Side-chain swaps in a minibinder against a MarR family regulator

The target was a DNA-binding transcriptional regulator of the MarR family, from Bacillota. Its site spanned several helices and neighbouring loops, combining nonpolar patches with serines and charged side chains.

Target sequence: MDELIGRSAEIIGLFCRQQTNVRKELPVRSSEMGALIFVERQAGQVTPLMLSAFFQISKPSVTTIIHSLVKKQFLRKIPSSSDGRSYSVELTPSGRALVSTMAEEYYRNLERLEEEMGEAEFALFINLMQKATDILGKKERRQ

Starting binder sequence: GTEEIERRLQALWRFLFQAAQRVDGARDDGFDNDDTRRLAIALVQALLSVYRQIKQVRRMAAQ

Structure prediction before any mutation:
């Protein structure tokens, strides 16, 4: 095996782990975070049925996620005035802040790389990564 | 078109969400360790990335 290829695989693996290991724990479960992001995308008018249908998960699973997020004060329920059994959910200010904070932490790592490597070296790094991605993403030529 | 791209991104989002549930379940079942924690974080970042791409595609379609 080419020693450079072996080292490259090792370095790439470590980089990916470092990039995703920004914090030691999430403040919510990963599926709960997914639900928060979905609610934020829908501009705040989301029913349990919409979550169940979109993600193709059971109603009990949706109810569990919603209960947990309400208890953690990231969602609140809005009762339907026309049906006492139905409700929608919306993000609380804390829920919206959590989604924003999680999104920004990923970019914070990239900003740090630019600061520490310098603008020119970071740009070269990103350009080379894009070239590699393009090479690996090529499909068979269309006829 | 942009509608086809969005449909594919939504399908990916659904898949990532279901994967996140499986990781959460594994952590509940006694596999709460560095590897599953890192995977949970990676899935959250992937969900955020797909969400942003959907927003971008919708912006393009509104033009």
């Amino acid at each position: 095996m080419d020693e450079l290829i072996g080292r490259s695989a090792e370095i790439i693996g470590l980089f990916c782990r470092q990039q995703t290991n920004v914090r030691k724990e999430l403040p919510v479960r990963s599926s709960e975070m997914g639900a928060l992001i979905f609610v934020e995308r829908q501009a705040g008018q989301v029913t349990p049925l919409m979550l169940s249908a979109f993600f193709q998960i059971s109603k009990p699973s949706v109810t569990t996620i919603i209960h947990s997020l309400v208890k953690k004060q990231f969602l609140r329920k809005i009762p339907s005035s026309s049906d006492g059994r139905s409700y929608s959910v919306e993000l609380t200010p804390s829920g919206r802040a959590l989604v924003s904070t999680m999104a920004e932490e990923y970019y914070r790592n990239l900003e740090r790389l630019e600061e520490e490597m310098g603008e020119a070296e970071f740009a070269l790094f990103i350009n080379l990564m894009q070239k590699a991605t393009d090479i690996l993403g090529k499909k068979e030529r269309r006829q | 078109g942009t509608e086809e791209i969005e449909r594919r991104l939504q399908a990916l989002w659904r898949f990532l969400f279901q994967a996140a549930q499986r990781v959460d379940g594994a952590r509940d079942d006694g596999f709460d360790n560095d590897d599953t924690r890192r995977l949970a974080i990676a899935l959250v970042q992937a969900l955020l990335s797909v969400y942003r791409q959907i927003k971008q595609v919708r912006r393009m379609a509104a033009q």

The 63-residue binder lay on the site with two helices. The first faced target Arg29 to Ser31 and Phe54 to Ile57, while the second ran from target Arg17 and Lys24 past Met102 to Glu40 and Arg41. All structures and outcomes here were computed, and none was tested experimentally. Each candidate was made from, and compared with, the best design so far, called the template.

Candidate 1. Tyrosine in place of binder Phe17, with tyrosine in place of Asp28, was predicted to be severely damaging. Phe17 had sat among target Ser31, Gly34, Ala35, Phe55, Ile57 and Ile65, and binder Asp28 had formed a salt bridge with target Arg29. The candidate could not be placed reliably on the target. A hydroxyl in a largely nonpolar pocket or the missing charge pair could have been responsible.

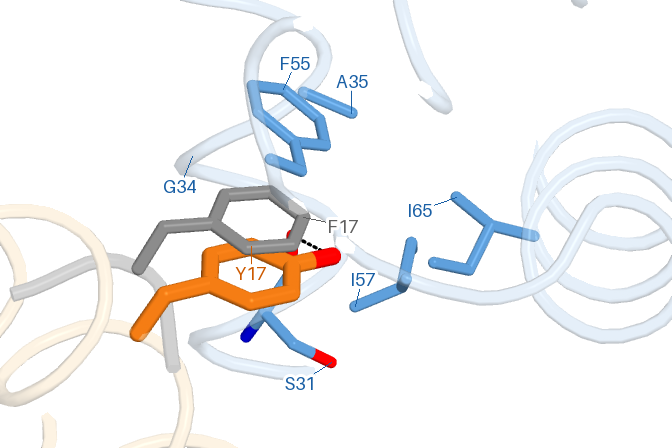
Tyrosine (orange) in place of binder Phe17 (gray), with target Ser31, Gly34, Phe55, Ile57 and Ile65 in blue. Throughout, dashed lines are the polar contacts of just the one model drawn; only those that persist from model to model count as bonds in the text.

Candidate 2. Aspartate in place of binder Leu48 and glutamine in place of Arg52 were together predicted to be very damaging. The leucine had rested against target Ile37, Met102 and Ala103, and the arginine against target Ala103 and Tyr107. No dependable complex emerged. Burying a carboxylate on a nonpolar patch is costly, which made the aspartate the likelier cause.

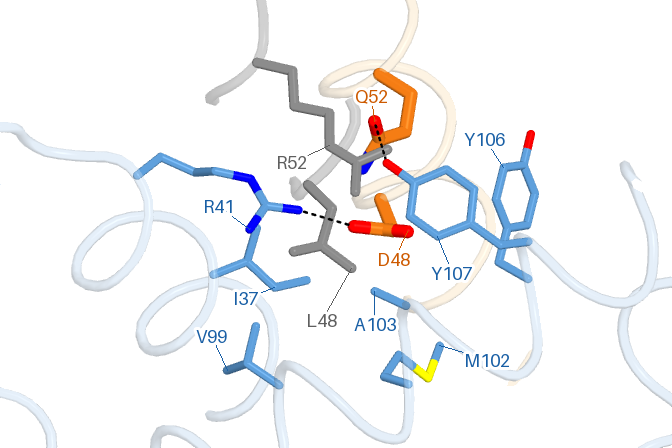
Aspartate and glutamine in place of binder Leu48 and Arg52, near target Ile37, Met102, Ala103 and Tyr107.

Candidate 3. With proline in place of binder Asp28 and asparagine in place of Arg38, the predicted effect was severely damaging. The swaps removed the salt bridge to target Arg29 and an arginine that had lain against target Arg17 despite their like charges. The binding geometry became uncertain. Proline may also have disturbed the first helix, since it lacks a backbone amide hydrogen.

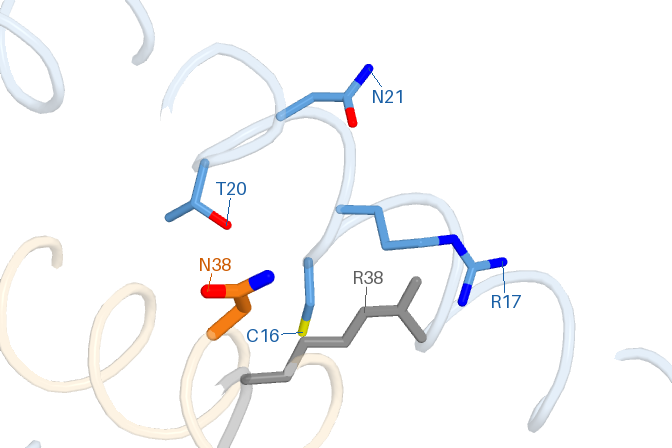
Asparagine in place of binder Arg38, beside target Cys16, Arg17, Thr20 and Asn21.

Candidate 4. Glycine in place of binder Gln10, combined with leucine in place of Phe17, was predicted to be highly damaging. Gln10 had leaned on target Phe54, and the candidate had no trustworthy placement. Glycine tends to loosen helices, and leucine may have filled the pocket beside target Phe55 less well than a flat ring. The two effects could not be separated.

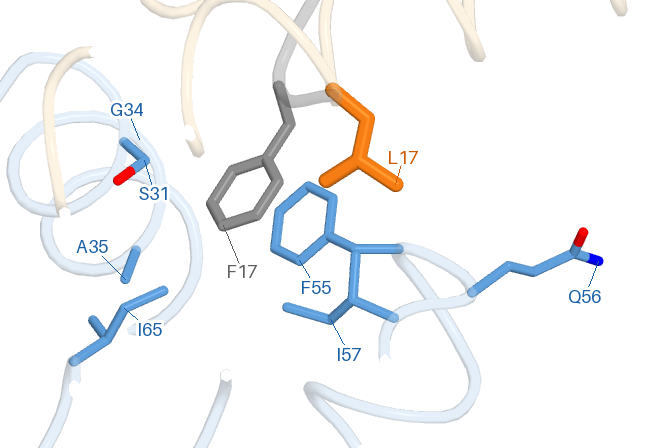
Leucine in place of binder Phe17, laid onto the template's pose among target Ser31, Gly34, Phe55, Ile57 and Ile65.

Candidate 5. Tryptophan in place of binder Asp28 and glutamate in place of Arg37 made a pair predicted to be severely damaging. Arg37 had lain along target Lys24 and donated a hydrogen bond to its backbone, which glutamate could not do. Tryptophan likewise could not keep the salt bridge to target Arg29. These explanations remained inferences, because the modelled complex was unreliable.

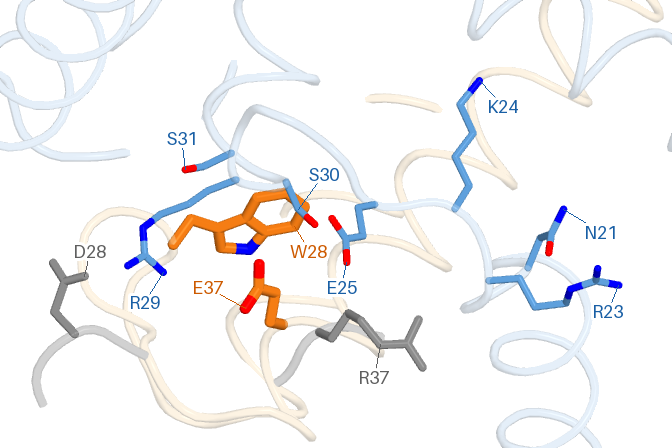
Glutamate and tryptophan in place of binder Arg37 and Asp28, near target Lys24, Glu25 and Arg29.

Candidate 6. Valine in place of binder Ala20, alongside tryptophan in place of Arg37, was predicted to be very damaging. Ala20 had sat close against target Ser30 and Ser31, its backbone hydrogen-bonded to Ser30. No clear binding mode remained. A side chain branching so near the backbone may have crowded the serines, while tryptophan may have suited the target's Lys24 loop poorly.

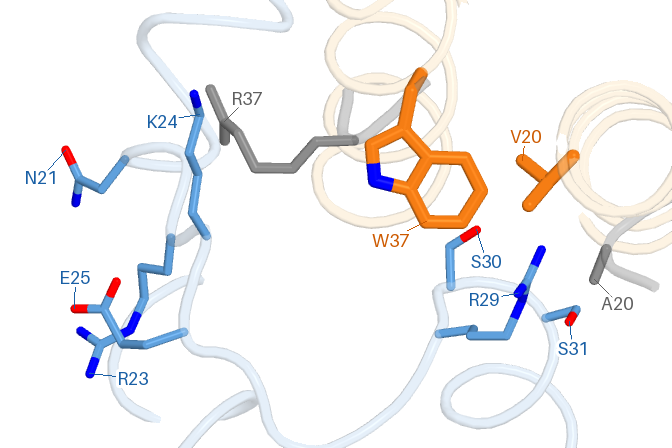
Tryptophan and valine in place of binder Arg37 and Ala20, with target Lys24, Glu25, Ser30 and Ser31.

Candidate 7. The prediction for tryptophan in place of binder Asp24 and serine in place of Val44 was severely damaging. Asp24 had paired with target Arg29 and hydrogen-bonded to the backbones and hydroxyls of target Ser30 and Ser31. Binder Val44 had touched target Ser30 and Met33. The new contacts could not be trusted, but a bulky indole was unlikely to reproduce the carboxylate's network.

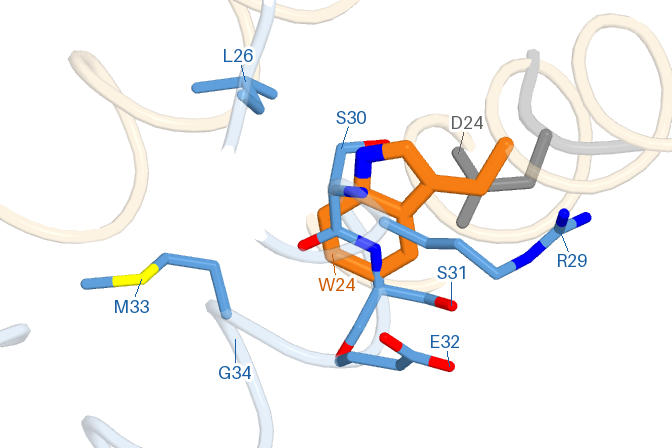
Tryptophan in place of binder Asp24, laid onto the template's pose by target Arg29, Ser30 and Ser31.

Candidate 8. Lysine in place of binder Gly25, with aspartate in place of Tyr51, was predicted to be advantageous. The tyrosine had lain against target Ile37 and Arg41 and hydrogen-bonded to target Glu40. Aspartate kept the Ile37 contact and formed a salt bridge with Arg41, which may have outweighed its nearness to the negative Glu40. Binder position 25 only grazed target Arg29 before and after, though lysine may have steadied the helix. Both swaps entered the template.

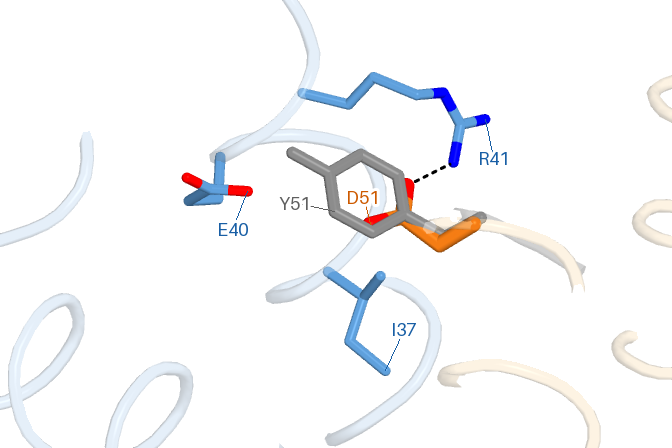
Aspartate in place of binder Tyr51, facing target Ile37, Glu40 and Arg41.

Candidate 9. Glycine in place of binder Arg37 and alanine in place of Val44 were predicted to be damaging. Glycine gave up the hold on target Lys24 and made no lasting contact. Alanine still reached target Met33 but no longer Leu26 or Ser30. Both swaps thinned the second helix's contact surface, which probably explained the decline.

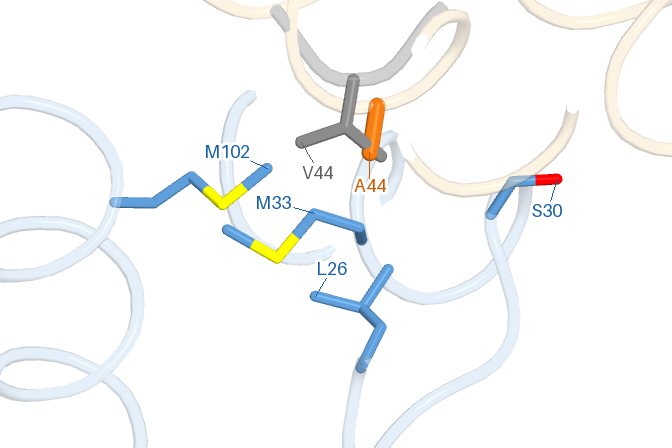
Alanine in place of binder Val44, with target Leu26, Ser30, Met33 and Met102.

Candidate 10. Aspartate in place of binder Gln10, with glutamate in place of Arg14, was predicted to be tolerated, leaving the design about level. Aspartate stayed on target Phe54 but lost a hydrogen bond to target Arg41. Glutamate touched only target Gln56, giving up the arginine's contacts with Phe54 and Phe55, including a backbone hydrogen bond. Those contacts therefore seemed dispensable. The template was unchanged.

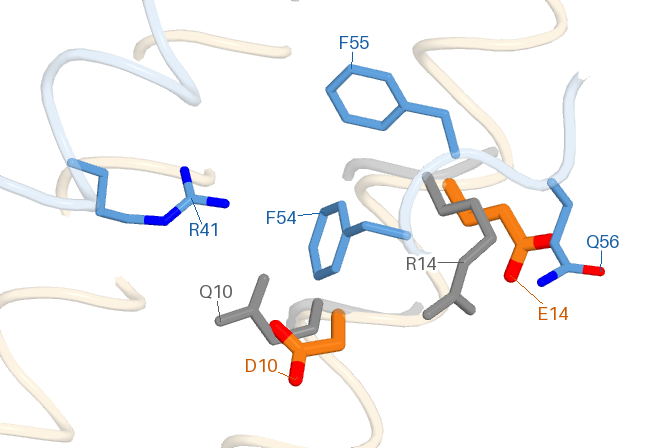
Glutamate and aspartate in place of binder Arg14 and Gln10, near target Arg41, Phe54, Phe55 and Gln56.

Candidate 11. Leucine in place of both Ile41 and Asp51 of the binder was predicted to be severely damaging. At position 41, leucine met target Leu26 as isoleucine had. At position 51, it touched target Ile37 and Arg41 but could form no salt bridge. That loss was the more plausible cause, although binder Trp13, Asp24 and Arg37 also shed some packing.

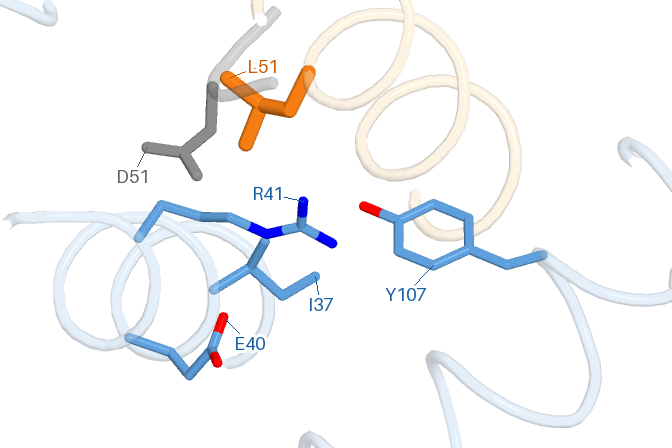
Leucine in place of binder Asp51, beside target Ile37, Glu40, Arg41 and Tyr107.

Candidate 12. Arginine in place of binder Gln18 and alanine in place of Asp24 had a damaging predicted effect. The hydrogen bond from position 18 moved from the backbone of target Phe55 to that of Gln56, and binder Arg14 lost its packing there. Alanine still touched target Arg29, but the salt bridge and the hydrogen bonds to target Arg29, Ser30 and Ser31 disappeared. That network looked like the greater loss.

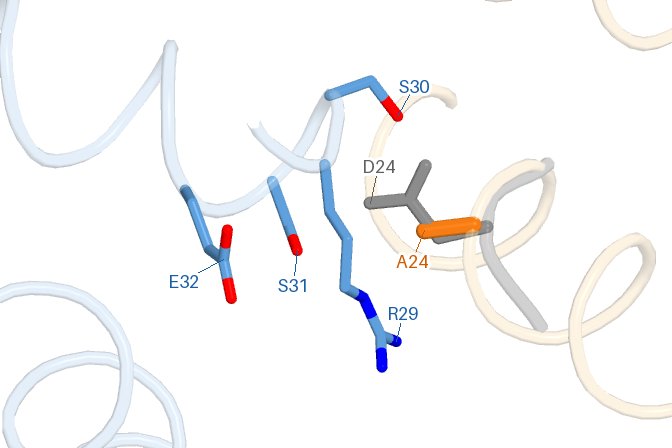
Alanine in place of binder Asp24, with target Arg29, Ser30, Ser31 and Glu32.

Candidate 13. Histidine in place of binder Ala20, with aspartate in place of Ile54, was predicted to be tolerated, with no clear change. Histidine stayed against target Ser30 and Ser31 and hydrogen-bonded to Ser30, so size alone did not exclude a residue here. Aspartate exchanged packing on target Arg41 for a salt bridge. Losses elsewhere, including the bond from binder Gln18 to target Phe55, may have offset these gains. Neither swap was kept.

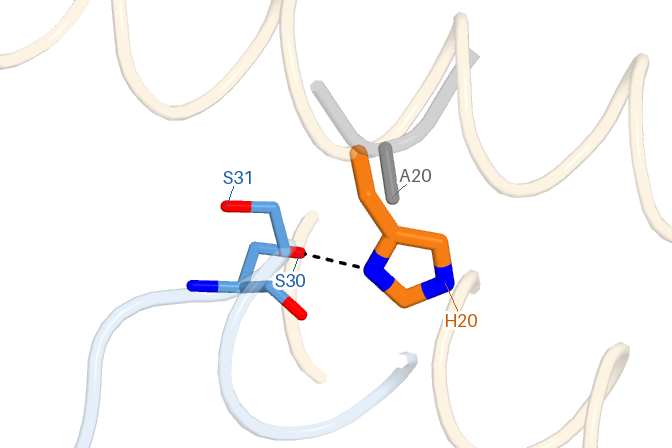
Histidine in place of binder Ala20, next to target Ser30 and Ser31.

Candidate 14. Tryptophan in place of binder Arg37 and methionine in place of Leu48 were predicted to be damaging. Tryptophan lay on target Lys24 and Leu26 but lacked the arginine's hydrogen bond to the Lys24 backbone. Methionine kept the leucine's partners, target Ile37, Met102 and Ala103. The missing bond may have contributed, as may methionine's flexibility or the lost bond from binder Arg38 to target Asn21.

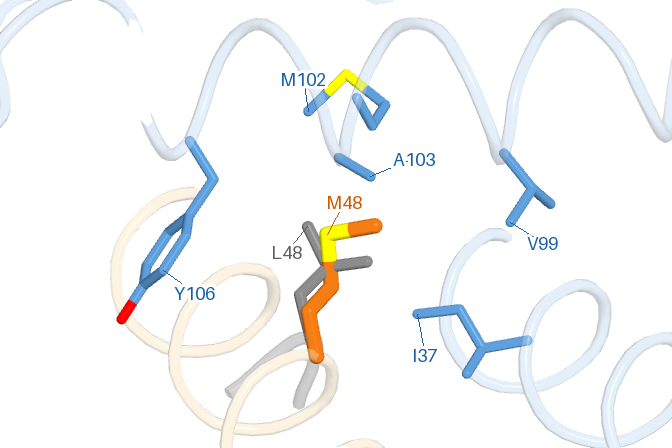
Methionine in place of binder Leu48, among target Ile37, Val99, Met102, Ala103 and Tyr106.

Candidate 15. Serine in place of binder Ala40, with phenylalanine in place of Leu48, was predicted to be tolerated and roughly neutral. Either residue at position 40 only brushed target Leu26 and Ser30. The ring kept the leucine's contacts and also reached target Met33 and Val99, suggesting spare room in this patch. Meanwhile binder Arg37 let go of target Lys24, perhaps cancelling any benefit. The template stayed as it was.

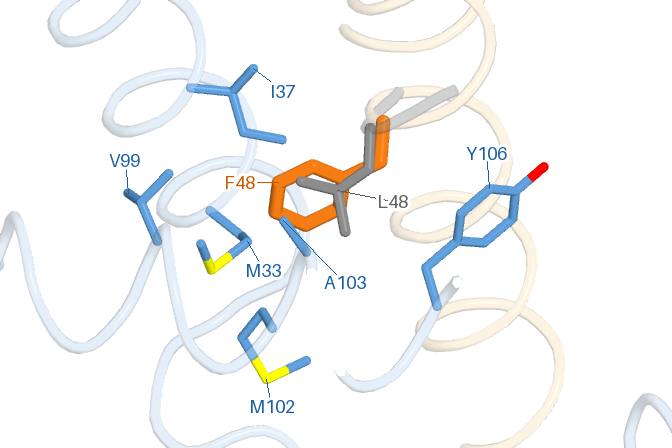
Phenylalanine in place of binder Leu48, among target Met33, Ile37, Val99, Met102 and Ala103.

Candidate 16. Valine in place of both Gln10 and Ile54 of the binder was predicted to be advantageous. Val10 remained on target Phe54 without the glutamine's hydrogen bond to target Arg41, and binder Val54 touched that arginine as isoleucine had. Binder Trp13 shifted its contacts from target Gly34 and Phe55 to Arg41, and binder Arg38 gained packing on target Arg17 and Thr20. A nonpolar neighbour may have suited the Phe54 ring, but the contacts offered no clear explanation. This candidate became the template.

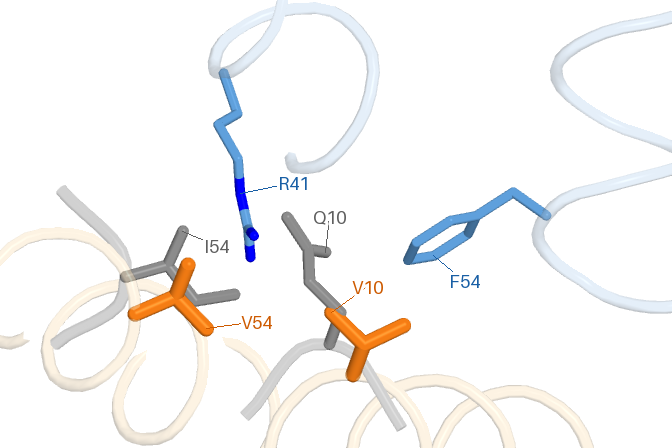
Valines in place of binder Gln10 and Ile54, with target Arg41 and Phe54.

Candidate 17. With leucine in place of binder Arg14 and glutamine in place of Asp51, the predicted effect was severely damaging. Leucine stayed against target Phe55 and Gln56 but lost the bond to the Phe54 backbone. Glutamine hydrogen-bonded to target Glu40 and the Ile37 backbone, yet touched target Arg41 without a salt bridge. Since candidate 10 had tolerated losing binder Arg14, the missing charge at position 51 was the stronger suspect.

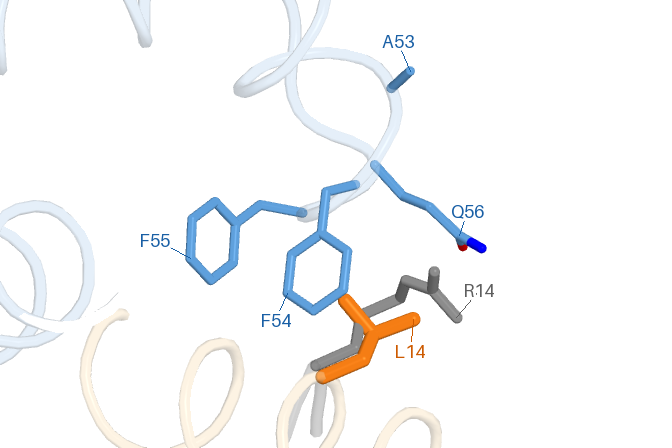
Leucine in place of binder Arg14, beside target Ala53, Phe54, Phe55 and Gln56.

Candidate 18. Valine in place of binder Phe17 and serine in place of Arg38 were predicted to be highly damaging. Valine reached only target Phe55, leaving Ser31, Gly34 and Ile57 behind. Serine made no consistent contact, whereas the arginine had hydrogen-bonded to target Thr20, Asn21 and the Arg17 backbone. Each helix lost part of its grip, and either loss could have mattered.

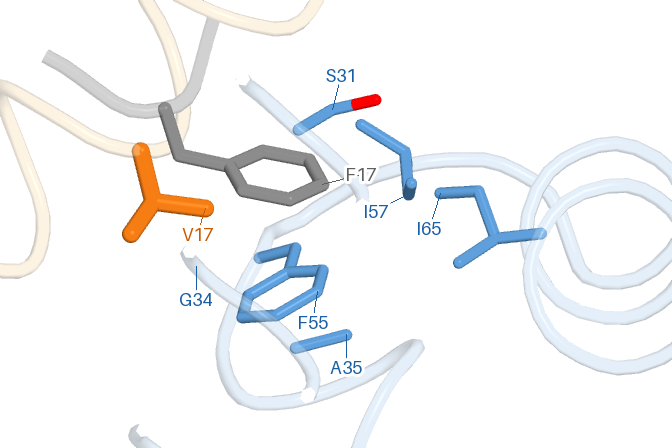
Valine in place of binder Phe17, with target Ser31, Gly34, Phe55, Ile57 and Ile65.

Candidate 19. Phenylalanine in place of binder Trp13, with isoleucine in place of Val54, was predicted to be advantageous. Tryptophan had touched target Ile37, Phe38, Arg41 and Phe54. The smaller ring kept Ile37 and Phe54, left the others and gained target Phe55, possibly sitting more comfortably in this nonpolar cluster. Isoleucine restored the starting residue and still lay against target Arg41. Neither swap was tested alone, and both were kept.

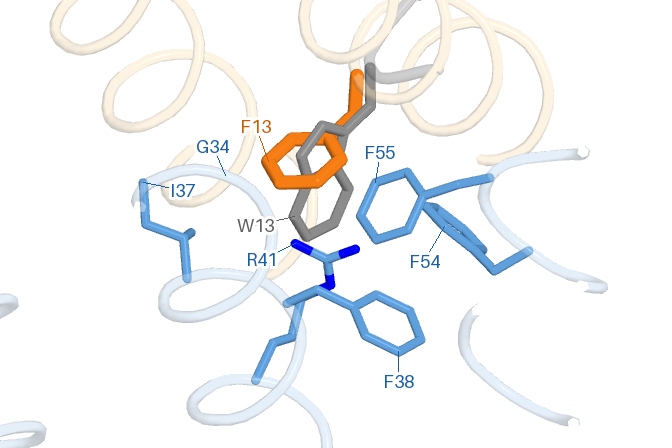
Phenylalanine in place of binder Trp13, among target Ile37, Phe38, Arg41, Phe54 and Phe55.

Candidate 19 was the best design overall, with this sequence: GTEEIERRLVALFRFLFQAAQRVDKARDDGFDNDDTRRLAIALVQALLSVDRQIKQVRRMAAQ

It ranked far above the start in the predictions, and its interface was modelled with confidence. It carried valine in place of Gln10, phenylalanine in place of Trp13, lysine in place of Gly25 and aspartate in place of Tyr51.

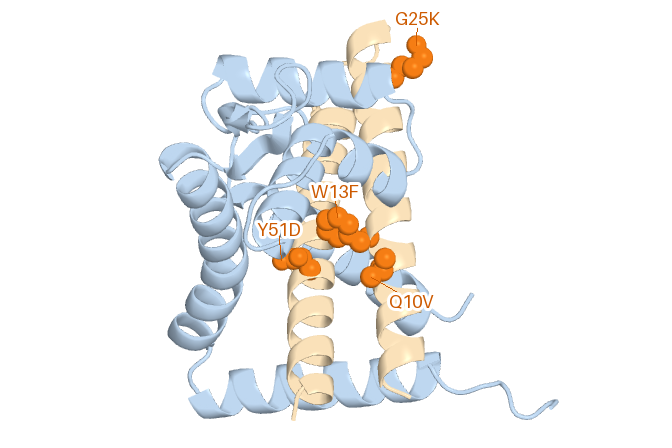
The whole final complex, with the target pale blue, the binder pale orange and the side chains that differ from the start as orange spheres.

Overall, the predictions favored a nonpolar centre flanked by well-matched polar groups, although paired swaps left each position's share an inference. On the binder's first helix, they favored phenylalanine at 13 against target Ile37, Phe54 and Phe55, and phenylalanine at 17 in the pocket lined by target Gly34, Phe55, Ile57 and Ile65. Aspartate at binder position 24 bonded to target Ser30 and Ser31, and aspartate at 28 paired with target Arg29.

On the second helix, they favored valine at 44 over target Leu26 and Met33, and leucine or phenylalanine at 48 against target Ile37, Met102 and Ala103. Aspartate at 51, opposite target Arg41, was preferred despite nearby target Glu40. Binder arginines at 37 and 38 supplied hydrogen bonds to the target between Arg17 and Lys24. Binder positions 10, 14, 20 and 54 allowed some variation, with valine at 10 in the best design.

The predictions disfavored designs that shrank the binder's ring at 17 or added a hydroxyl to it, removed the carboxylate at 24, 28 or 51, put aspartate at 48, shortened the side chain at 44, or replaced the arginines at 37 and 38.